# Reading an antibody interface with PAX-interacting protein 1

The target is the BRCT domain of bovine PAX-interacting protein 1.

Target sequence: VPEEMFKEVKYYAVGDLDPQVIQLLKAGKAKEVSYNALASHIISEDGDNPEVGEAREVFDLPVVKPSWVILSVQCGALLPVNGFSP

Starting antibody Fv, with heavy (HC) and light (LC) chains each numbered sequentially: VH: EVQLVESGGGLVQPGRSLRLSCTASGFTFEVTHISWVRQAPGKGLEWVAEIRTKSKNYHTEYAESVKGRFTISRDDSKSIVYLQMNSLRTEDTALYYCTRLQAPKKRKKKNDPDREMVWGKGTTVTVSS VL: DIQMTQSPSSVSASVGDRVTITCRASQSVDNDLNWYQQKPGKAPKLLIYAAKNLQSGVPSRFSGSGSGTDFTLTISSLQPEDFASYFCQQLDSFPLTFGGGTKVEME

The predicted pose of the binder on its target:
Amino acid sequence: VPEEMFKEVKYYAVGDLDPQVIQLLKAGKAKEVSYNALASHIISEDGDNPEVGEAREVFDLPVVKPSWVILSVQCGALLPVNGFSP
Amino acid sequence: EVQLVESGGGLVQPGRSLRLSCTASGFTFEVTHISWVRQAPGKGLEWVAEIRTKSKNYHTEYAESVKGRFTISRDDSKSIVYLQMNSLRTEDTALYYCTRLQAPKKRKKKNDPDREMVWGKGTTVTVSS
Amino acid sequence: DIQMTQSPSSVSASVGDRVTITCRASQSVDNDLNWYQQKPGKAPKLLIYAAKNLQSGVPSRFSGSGSGTDFTLTISSLQPEDFASYFCQQLDSFPLTFGGGTKVEME
């Protein structure tokens, strides 16, 4: 994992994240936040969860699948959020 | 109209129990984390407890001063949060607010009631011999 | 637990004065800090969220600054309705602790 690749990422998880994804986020210096309003990114596998709807419509936050984390690490840089929408 | 309405406060003796209720209306309750915040007479604000949403497995958090004595719970079907307060002490005397502490980071739709912080008016708990 | 030390505990001021209130966290809370105003008999009202962002409907004479451990709320020109108590609260980690409060009162 590139050093500090996620340092600008403050994430709020909807549902449980795979421990591998959590480990990658931590290794890249991402921070988990307690409220979605504090987040820069919402991470969710489920696009139909009501909290995802709230994040998109109320808080205008990007919502990405956990694969965004994994593939960004594989590519060595933050990928655009487009294409990872659940 | 967006509201949180607390009830269940009263006068009780030390060592007794009370259950507070907080009824929510006017917003999407099941996606909202709810906290209790208390304020002793003439004193500052103290965060007491929070219950998380279903997506956080209804996780609960407590201030150290109440841990083991208070239990927060929720019923999403009724849009109600409860605070069960056992083994009450005189220092638990306070006005208890139910609150949604979340504020929007950016506002995109002006008519969405889910975007604002909400405080109730509070319910008074007095613990006295 | 993160301790929030708010100072001063009170300030006497006149209309038109510049008032500065500080909060210091015992460890970094990044920018996850709110400022509230509370008038007697009323619930707290959010003024500033995420350290520096003005809540909708709050006058521009209020401003917030700081990050990490040291935070400041400034009222650039005190108005009669600003005599109240002010609280900070960190939202970085549970428990979501408040500062002890600052009472702003008429000189």

All structures and binding effects here are computed rather than measured, so they may be mistaken.

## The heavy-chain loops around target Tyr35 and Glu51

Q: What happens on changing HC threonine-sized valine 31 to threonine and HC alanine 103 to proline?

A: Predicted affinity rises, and this variant becomes the running best. HC Thr31 stays against target Pro50 and Glu51, while its hydroxyl gives target Glu54 a hydrogen bond that valine could not. HC Ala103 only grazed the target, whereas proline rests against target Tyr35 and Leu38. Either change could account for the gain.

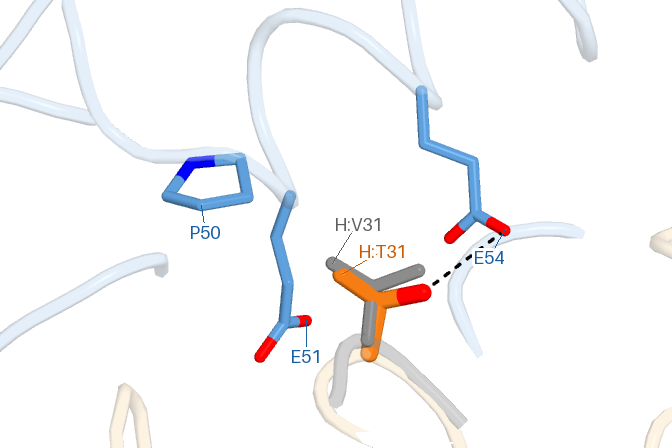
HC valine 31 to threonine, with the old side chain gray, the new one orange, and target Pro50, Glu51 and Glu54 blue. Here and below, any dashes link polar atoms that lie close in one sampled model; a bond that most other predictions lack is treated as absent in the text.

Q: How do HC glutamine 102 to leucine and HC aspartate 112 to valine fare?

A: The pair comes out behind in the prediction. HC Leu102 lies against target Tyr35 as glutamine did, and HC Val112 meets target Val58 more fully. However, hydrogen bonds from HC Arg115 to target Val58 and from LC Leu91 to target Ser34 disappear, which may outweigh the added nonpolar contact.

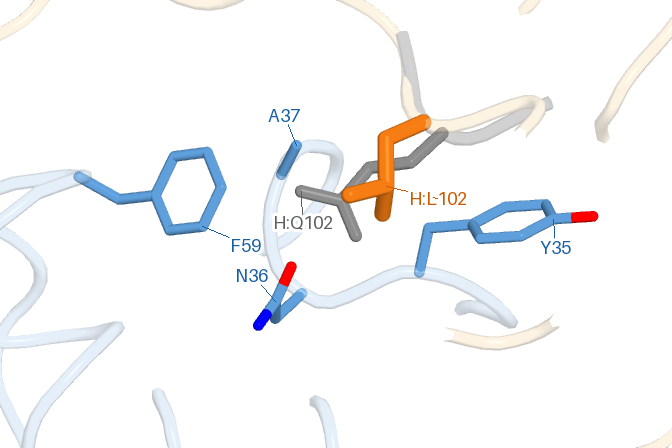
HC glutamine 102 to leucine, beside target Tyr35, Asn36, Ala37 and Phe59.

Q: What about HC threonine 53 to histidine with HC lysine 56 to tryptophan?

A: Predicted affinity falls steeply. HC His53 preserves the hydrogen bond to target Glu51. HC Trp56 engages target Tyr12 but gives up lysine's salt bridge to target Glu32 and its hydrogen bond to the target Ala13 backbone. Losing that charged tip is a plausible cause.

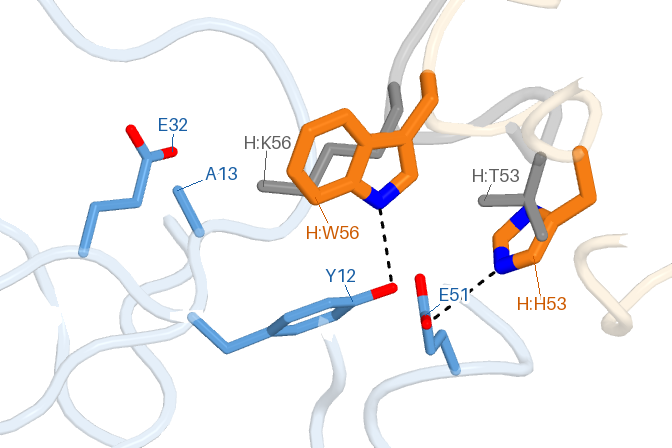
HC lysine 56 to tryptophan and threonine 53 to histidine, with target Tyr12, Ala13, Glu32 and Glu51.

Q: What does HC arginine 52 to valine do alone?

A: It is expected to hurt. Arginine reaches the backbone of target Ser34 with a hydrogen bond, while the short, nonpolar valine makes no lasting contact. The position seems to need a donor with reach.

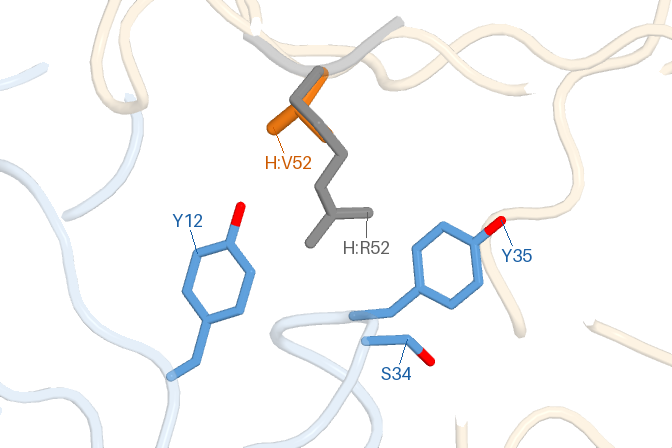
HC arginine 52 to valine, near target Tyr12, Ser34 and Tyr35.

Q: What follows from HC serine 55 to lysine and LC aspartate 92 to glutamate?

A: The combination is computed to be strongly unfavorable. No reliable bound arrangement emerges, so the new contacts are unknown. HC Ser55 hydrogen-bonded to target Glu51 and, backbone to backbone, to target Gly15. So close an approach may leave little room for lysine, though the LC change could also disturb a salt bridge to target Lys31.

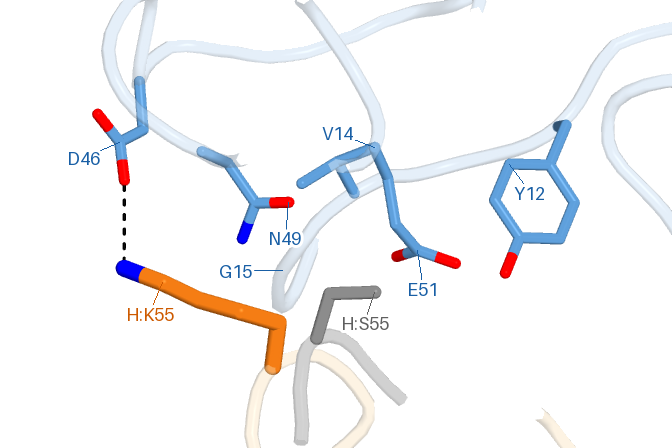
HC serine 55 to lysine, among target Val14, Gly15, Asn49 and Glu51.

Q: How does the design respond to HC glutamate 50 to glutamine, HC threonine 53 to aspartate and LC serine 93 to alanine?

A: It comes out far behind in the prediction. HC Gln50 still hydrogen-bonds to target Tyr35 but sits less snugly, and LC Ala93 loses only a glancing contact. HC Asp53 replaces a hydrogen bond to target Glu51 with a negative charge beside that acid, making repulsion the leading suspect.

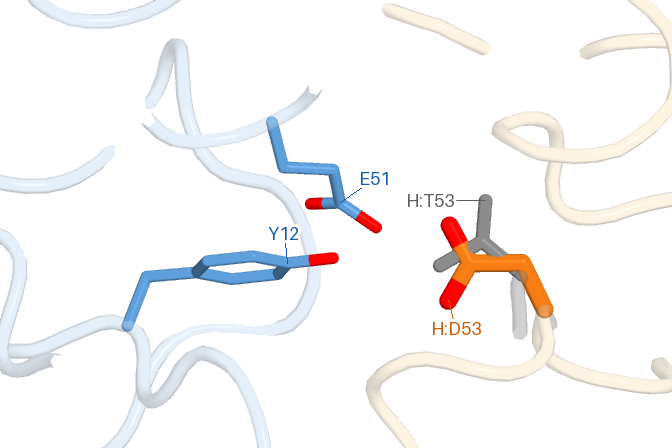
HC threonine 53 to aspartate, with target Tyr12 and Glu51.

## The long HC loop and the region around target Ser34

Q: What comes of HC arginine 52 to glutamine, HC proline 103 to alanine and HC arginine 107 to lysine?

A: Together they are predicted to impair binding severely. The antibody can no longer be placed with confidence. The original residues held the target's Ser34 backbone, its Tyr35 and Leu38, and its Asp60, respectively. Disturbing these sites at once may be too much, but their shares cannot be separated.

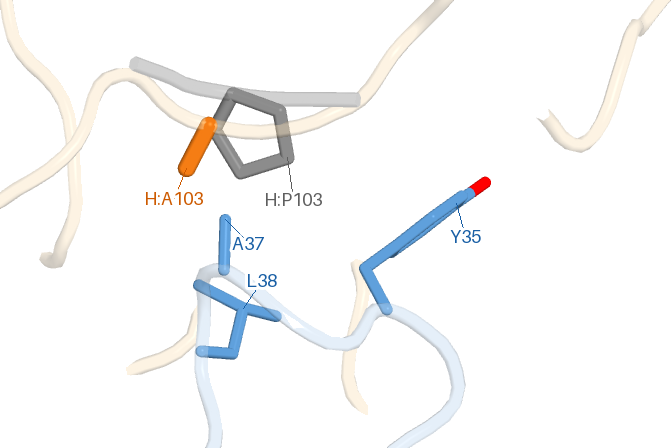
HC proline 103 to alanine, beside target Tyr35, Ala37 and Leu38.

Q: What is the effect of HC lysine 108 to proline?

A: It is expected to help, and it joins the running best. The contacts do not explain why: lysine only brushed target Val58, proline has no regular partner, and HC Arg115 loses a hydrogen bond. Proline restricts backbone motion, so it might steady this long loop.

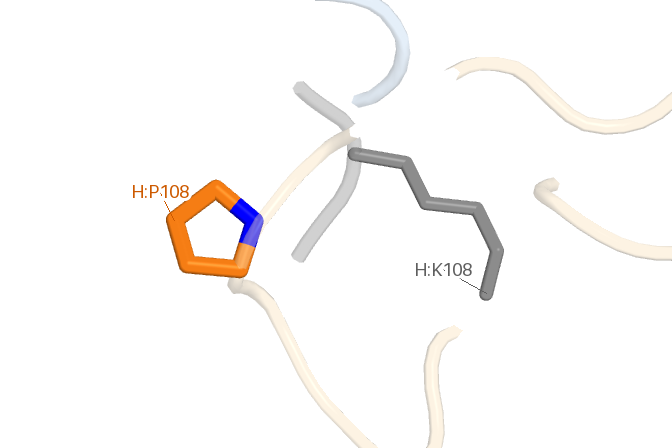
HC lysine 108 to proline, with the old binder laid onto the new pose and no target residue near enough to draw.

Q: And HC leucine 101 to valine?

A: Predicted affinity falls. Valine actually fits more closely against target Tyr35 than leucine did, but LC Asp32 loses touch with target Leu38. The contacts give no clear cause, though a shift between the antibody chains is possible.

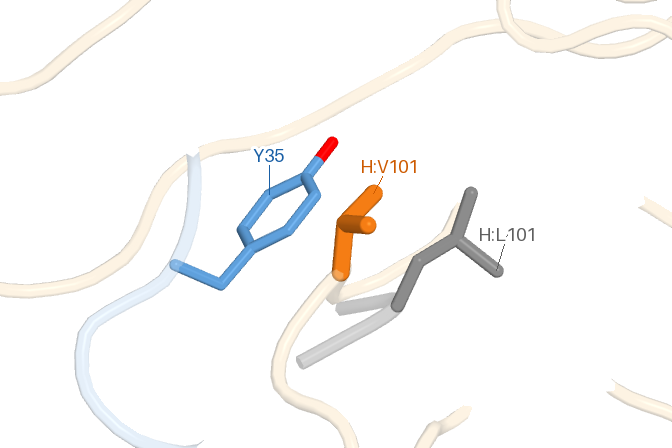
HC leucine 101 to valine, next to target Tyr35.

Q: How does HC arginine 52 to glutamine fare by itself?

A: The change is computed to be unfavorable. Glutamine can donate hydrogen bonds, yet here it merely skims target Ser34, and arginine's bond to that backbone is gone. Taken with the valine result, this suggests that polarity cannot stand in for arginine's length or charge.

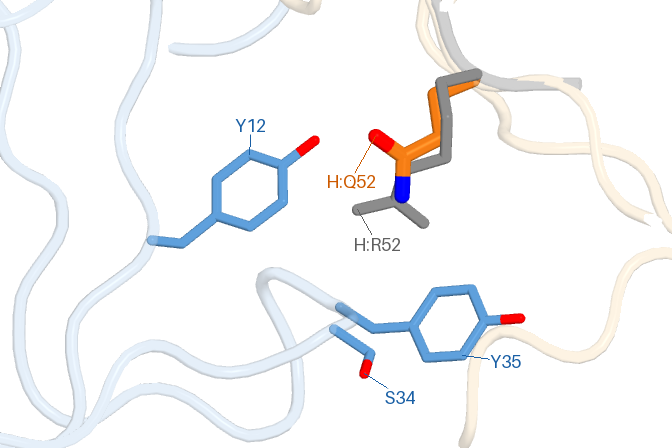
HC arginine 52 to glutamine, with target Tyr12, Ser34 and Tyr35.

## The light-chain edge and the heavy-chain contacts

Q: What do LC aspartate 30 to tryptophan and LC aspartate 92 to glutamate bring?

A: They are predicted to impair binding. Both aspartates formed salt bridges with target Lys31. LC Glu92 keeps its bridge, but LC Trp30 only leans on the lysine, and the hydrogen bond from HC Thr31 to target Glu54 also goes. New contacts elsewhere apparently do not compensate.

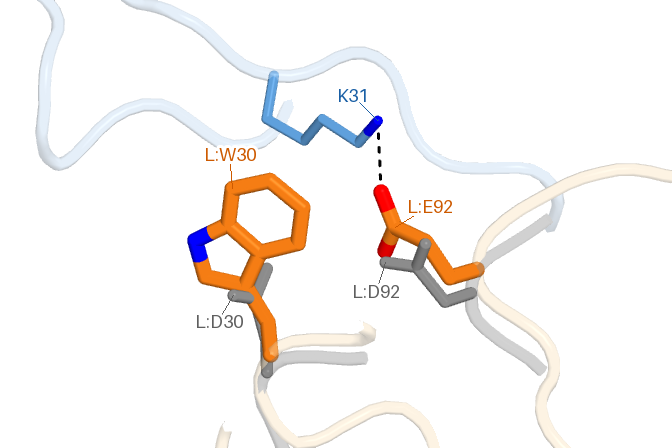
LC aspartate 92 to glutamate and aspartate 30 to tryptophan, around target Lys31.

Q: What happens with HC threonine 31 to lysine, HC lysine 56 to methionine and HC leucine 101 to phenylalanine?

A: This variant lands far behind the running best in the prediction. HC Lys31 loses threonine's hold on target Pro50, Glu51 and Glu54, while HC Phe101 remains marginal. HC Met56 nestles against target Tyr12, Val14 and Glu51 but, like tryptophan earlier, lacks lysine's links to target Ala13 and Glu32. The lost polar bonds probably matter.

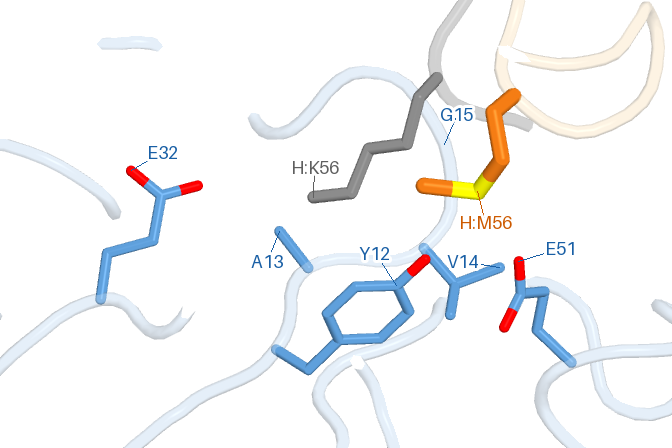
HC lysine 56 to methionine, among target Tyr12, Ala13, Val14, Glu32 and Glu51.

Q: Where do HC proline 103 to leucine and LC aspartate 32 to lysine lead?

A: They are expected to hurt greatly. With no dependable model of the complex, only the old contacts offer clues. Leucine may not fit where proline met target Tyr35 and Leu38, and LC Lys32 puts a positive charge where aspartate paired with target Lys10.

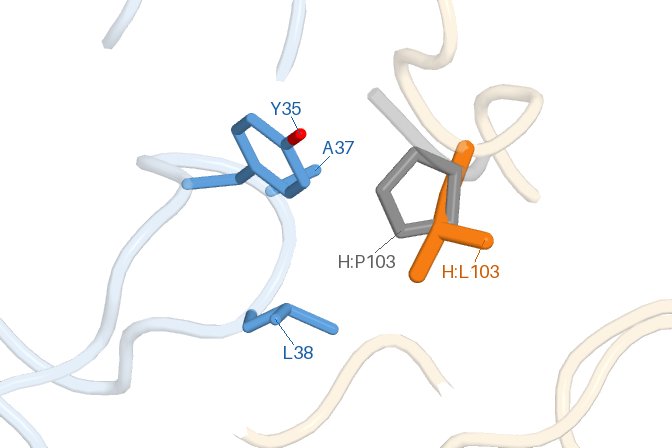
HC proline 103 to leucine, beside target Tyr35, Ala37 and Leu38.

Q: What about HC serine 55 to leucine with LC asparagine 31 to tyrosine?

A: Predicted affinity falls sharply. HC Leu55 touches target Asn49 and Glu51, but serine's hydrogen bonds to target Gly15 and Glu51 vanish. The LC change loses only a faint contact with target Lys10, so the bulk at HC position 55 is the likelier cause.

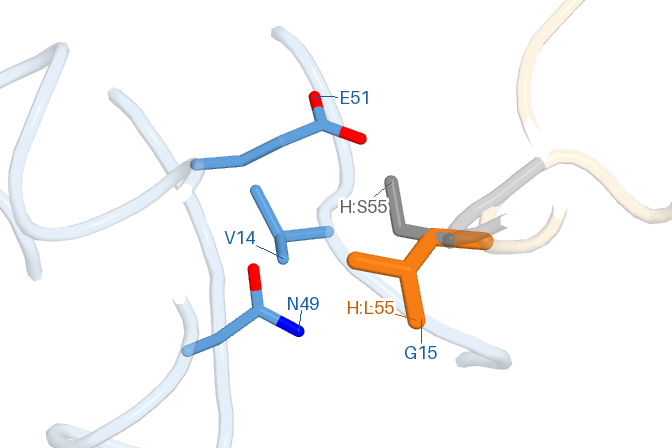
HC serine 55 to leucine, with target Val14, Gly15, Asn49 and Glu51.

## The target's acidic helix and its surroundings

Q: How do HC glutamate 30 to isoleucine and HC aspartate 114 to asparagine affect the design?

A: They are predicted to improve binding, and both are carried forward. HC Ile30 settles against target Pro50, where glutamate had no stable contact. HC Asp114 sat close to the similarly charged target Glu54, and asparagine keeps roughly its shape without the charge. Added nonpolar contact and relieved repulsion may both contribute.

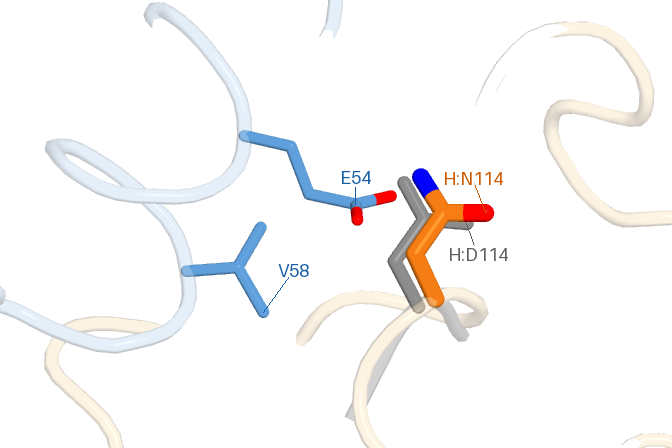
HC aspartate 114 to asparagine, near target Glu54 and Val58.

Q: What results from HC threonine 32 to serine, HC aspartate 112 to histidine and LC aspartate 32 to valine?

A: The variant comes out ahead in the prediction and becomes the running best. HC position 32 still has no steady partner. HC His112 stays against target Val58 while removing another negative charge near the helix, and HC Asn114 now hydrogen-bonds to target Glu54. LC Val32 gives up the salt bridge to target Lys10 but offers target Leu38 a nonpolar neighbor. No single change can be credited.

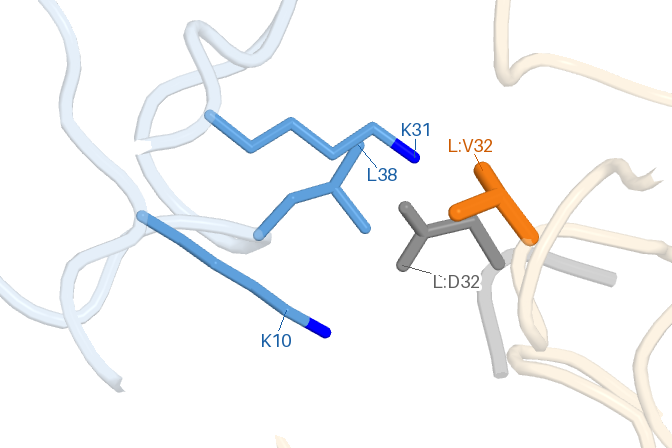
LC aspartate 32 to valine, with target Lys10, Lys31 and Leu38.

Q: What do HC threonine 53 to arginine and HC serine 55 to asparagine do?

A: They are computed to be highly unfavorable, and the binding geometry becomes uncertain. Arginine might seem a natural partner for target Glu51, but both original residues already hydrogen-bonded to it, with serine also engaging target Val14, Gly15 and Asn49. Larger side chains probably crowd this network.

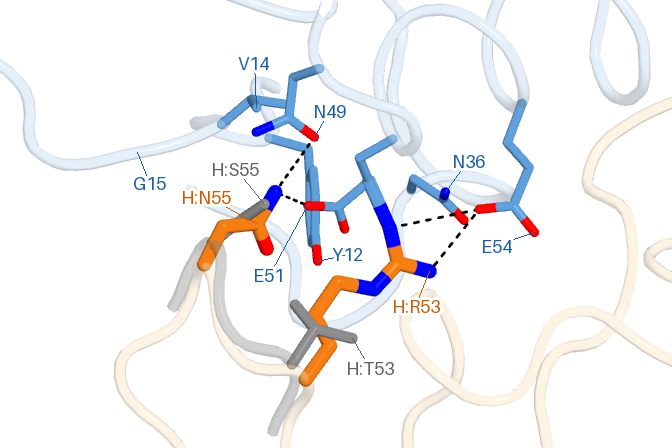
HC serine 55 to asparagine and threonine 53 to arginine, among target Val14, Gly15, Asn49 and Glu51.

Q: How do HC arginine 52 to glutamine, HC lysine 110 to glutamate and HC histidine 112 to serine fare?

A: They are expected to hurt. HC Ser112 still meets target Val58, and HC position 110 has no regular contact either way. HC Gln52 again loses the bond to target Ser34, consistent with its effect alone, and HC Asn114 lets go of target Glu54.

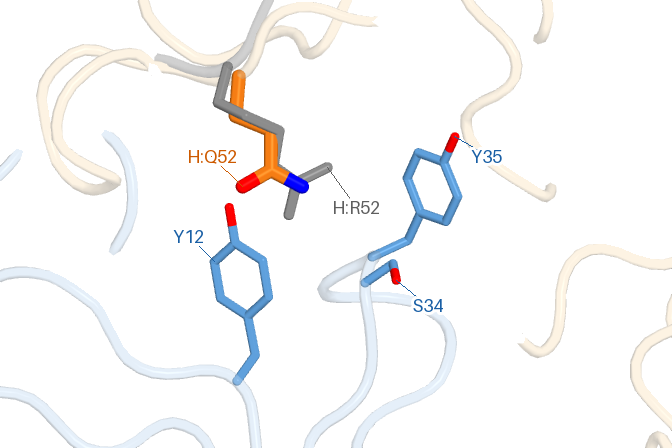
HC arginine 52 to glutamine, near target Tyr12, Ser34 and Tyr35.

## The whole interface

The overall best design comes out far ahead of the start in the prediction, with a confidently modelled interface. It carries HC Ile30, Thr31, Ser32, Pro103, Pro108, His112 and Asn114, plus LC Val32.

Its sequence: VH: EVQLVESGGGLVQPGRSLRLSCTASGFTFITSHISWVRQAPGKGLEWVAEIRTKSKNYHTEYAESVKGRFTISRDDSKSIVYLQMNSLRTEDTALYYCTRLQPPKKRPKKNHPNREMVWGKGTTVTVSS VL: DIQMTQSPSSVSASVGDRVTITCRASQSVDNVLNWYQQKPGKAPKLLIYAAKNLQSGVPSRFSGSGSGTDFTLTISSLQPEDFASYFCQQLDSFPLTFGGGTKVEME

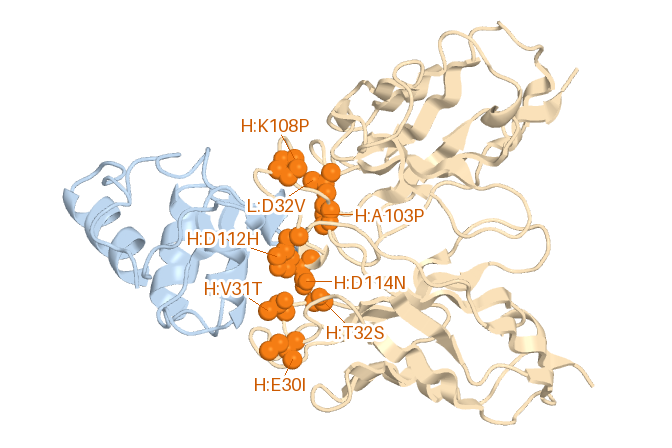
The final complex, with the target pale blue, the binder pale orange and side chains that differ from the start as orange spheres.

The predictions favor a precise polar core. HC Arg52 supplies a long donor for the target Ser34 backbone, HC Thr53 and Ser55 offer small hydroxyl side chains to target Glu51, and HC Lys56 brings a positive charge to target Glu32. HC His33, Glu50 and Pro103 surround target Tyr35, while the acidic LC Asp30 and Asp92 pair with target Lys31.

Around that core, the favored designs set nonpolar side chains against target Pro50 and Leu38, through HC Ile30 and LC Val32. They give target Glu54 neutral hydrogen-bond partners in HC Thr31 and Asn114. These changes arrive in groups, and only HC Pro108 is predicted to help on its own.

The predictions argue against acids beside target Glu51 or Glu54, larger residues at HC positions 53 and 55, and trading the charges at HC positions 52 and 56 for neutral side chains, even ones that add nonpolar contact.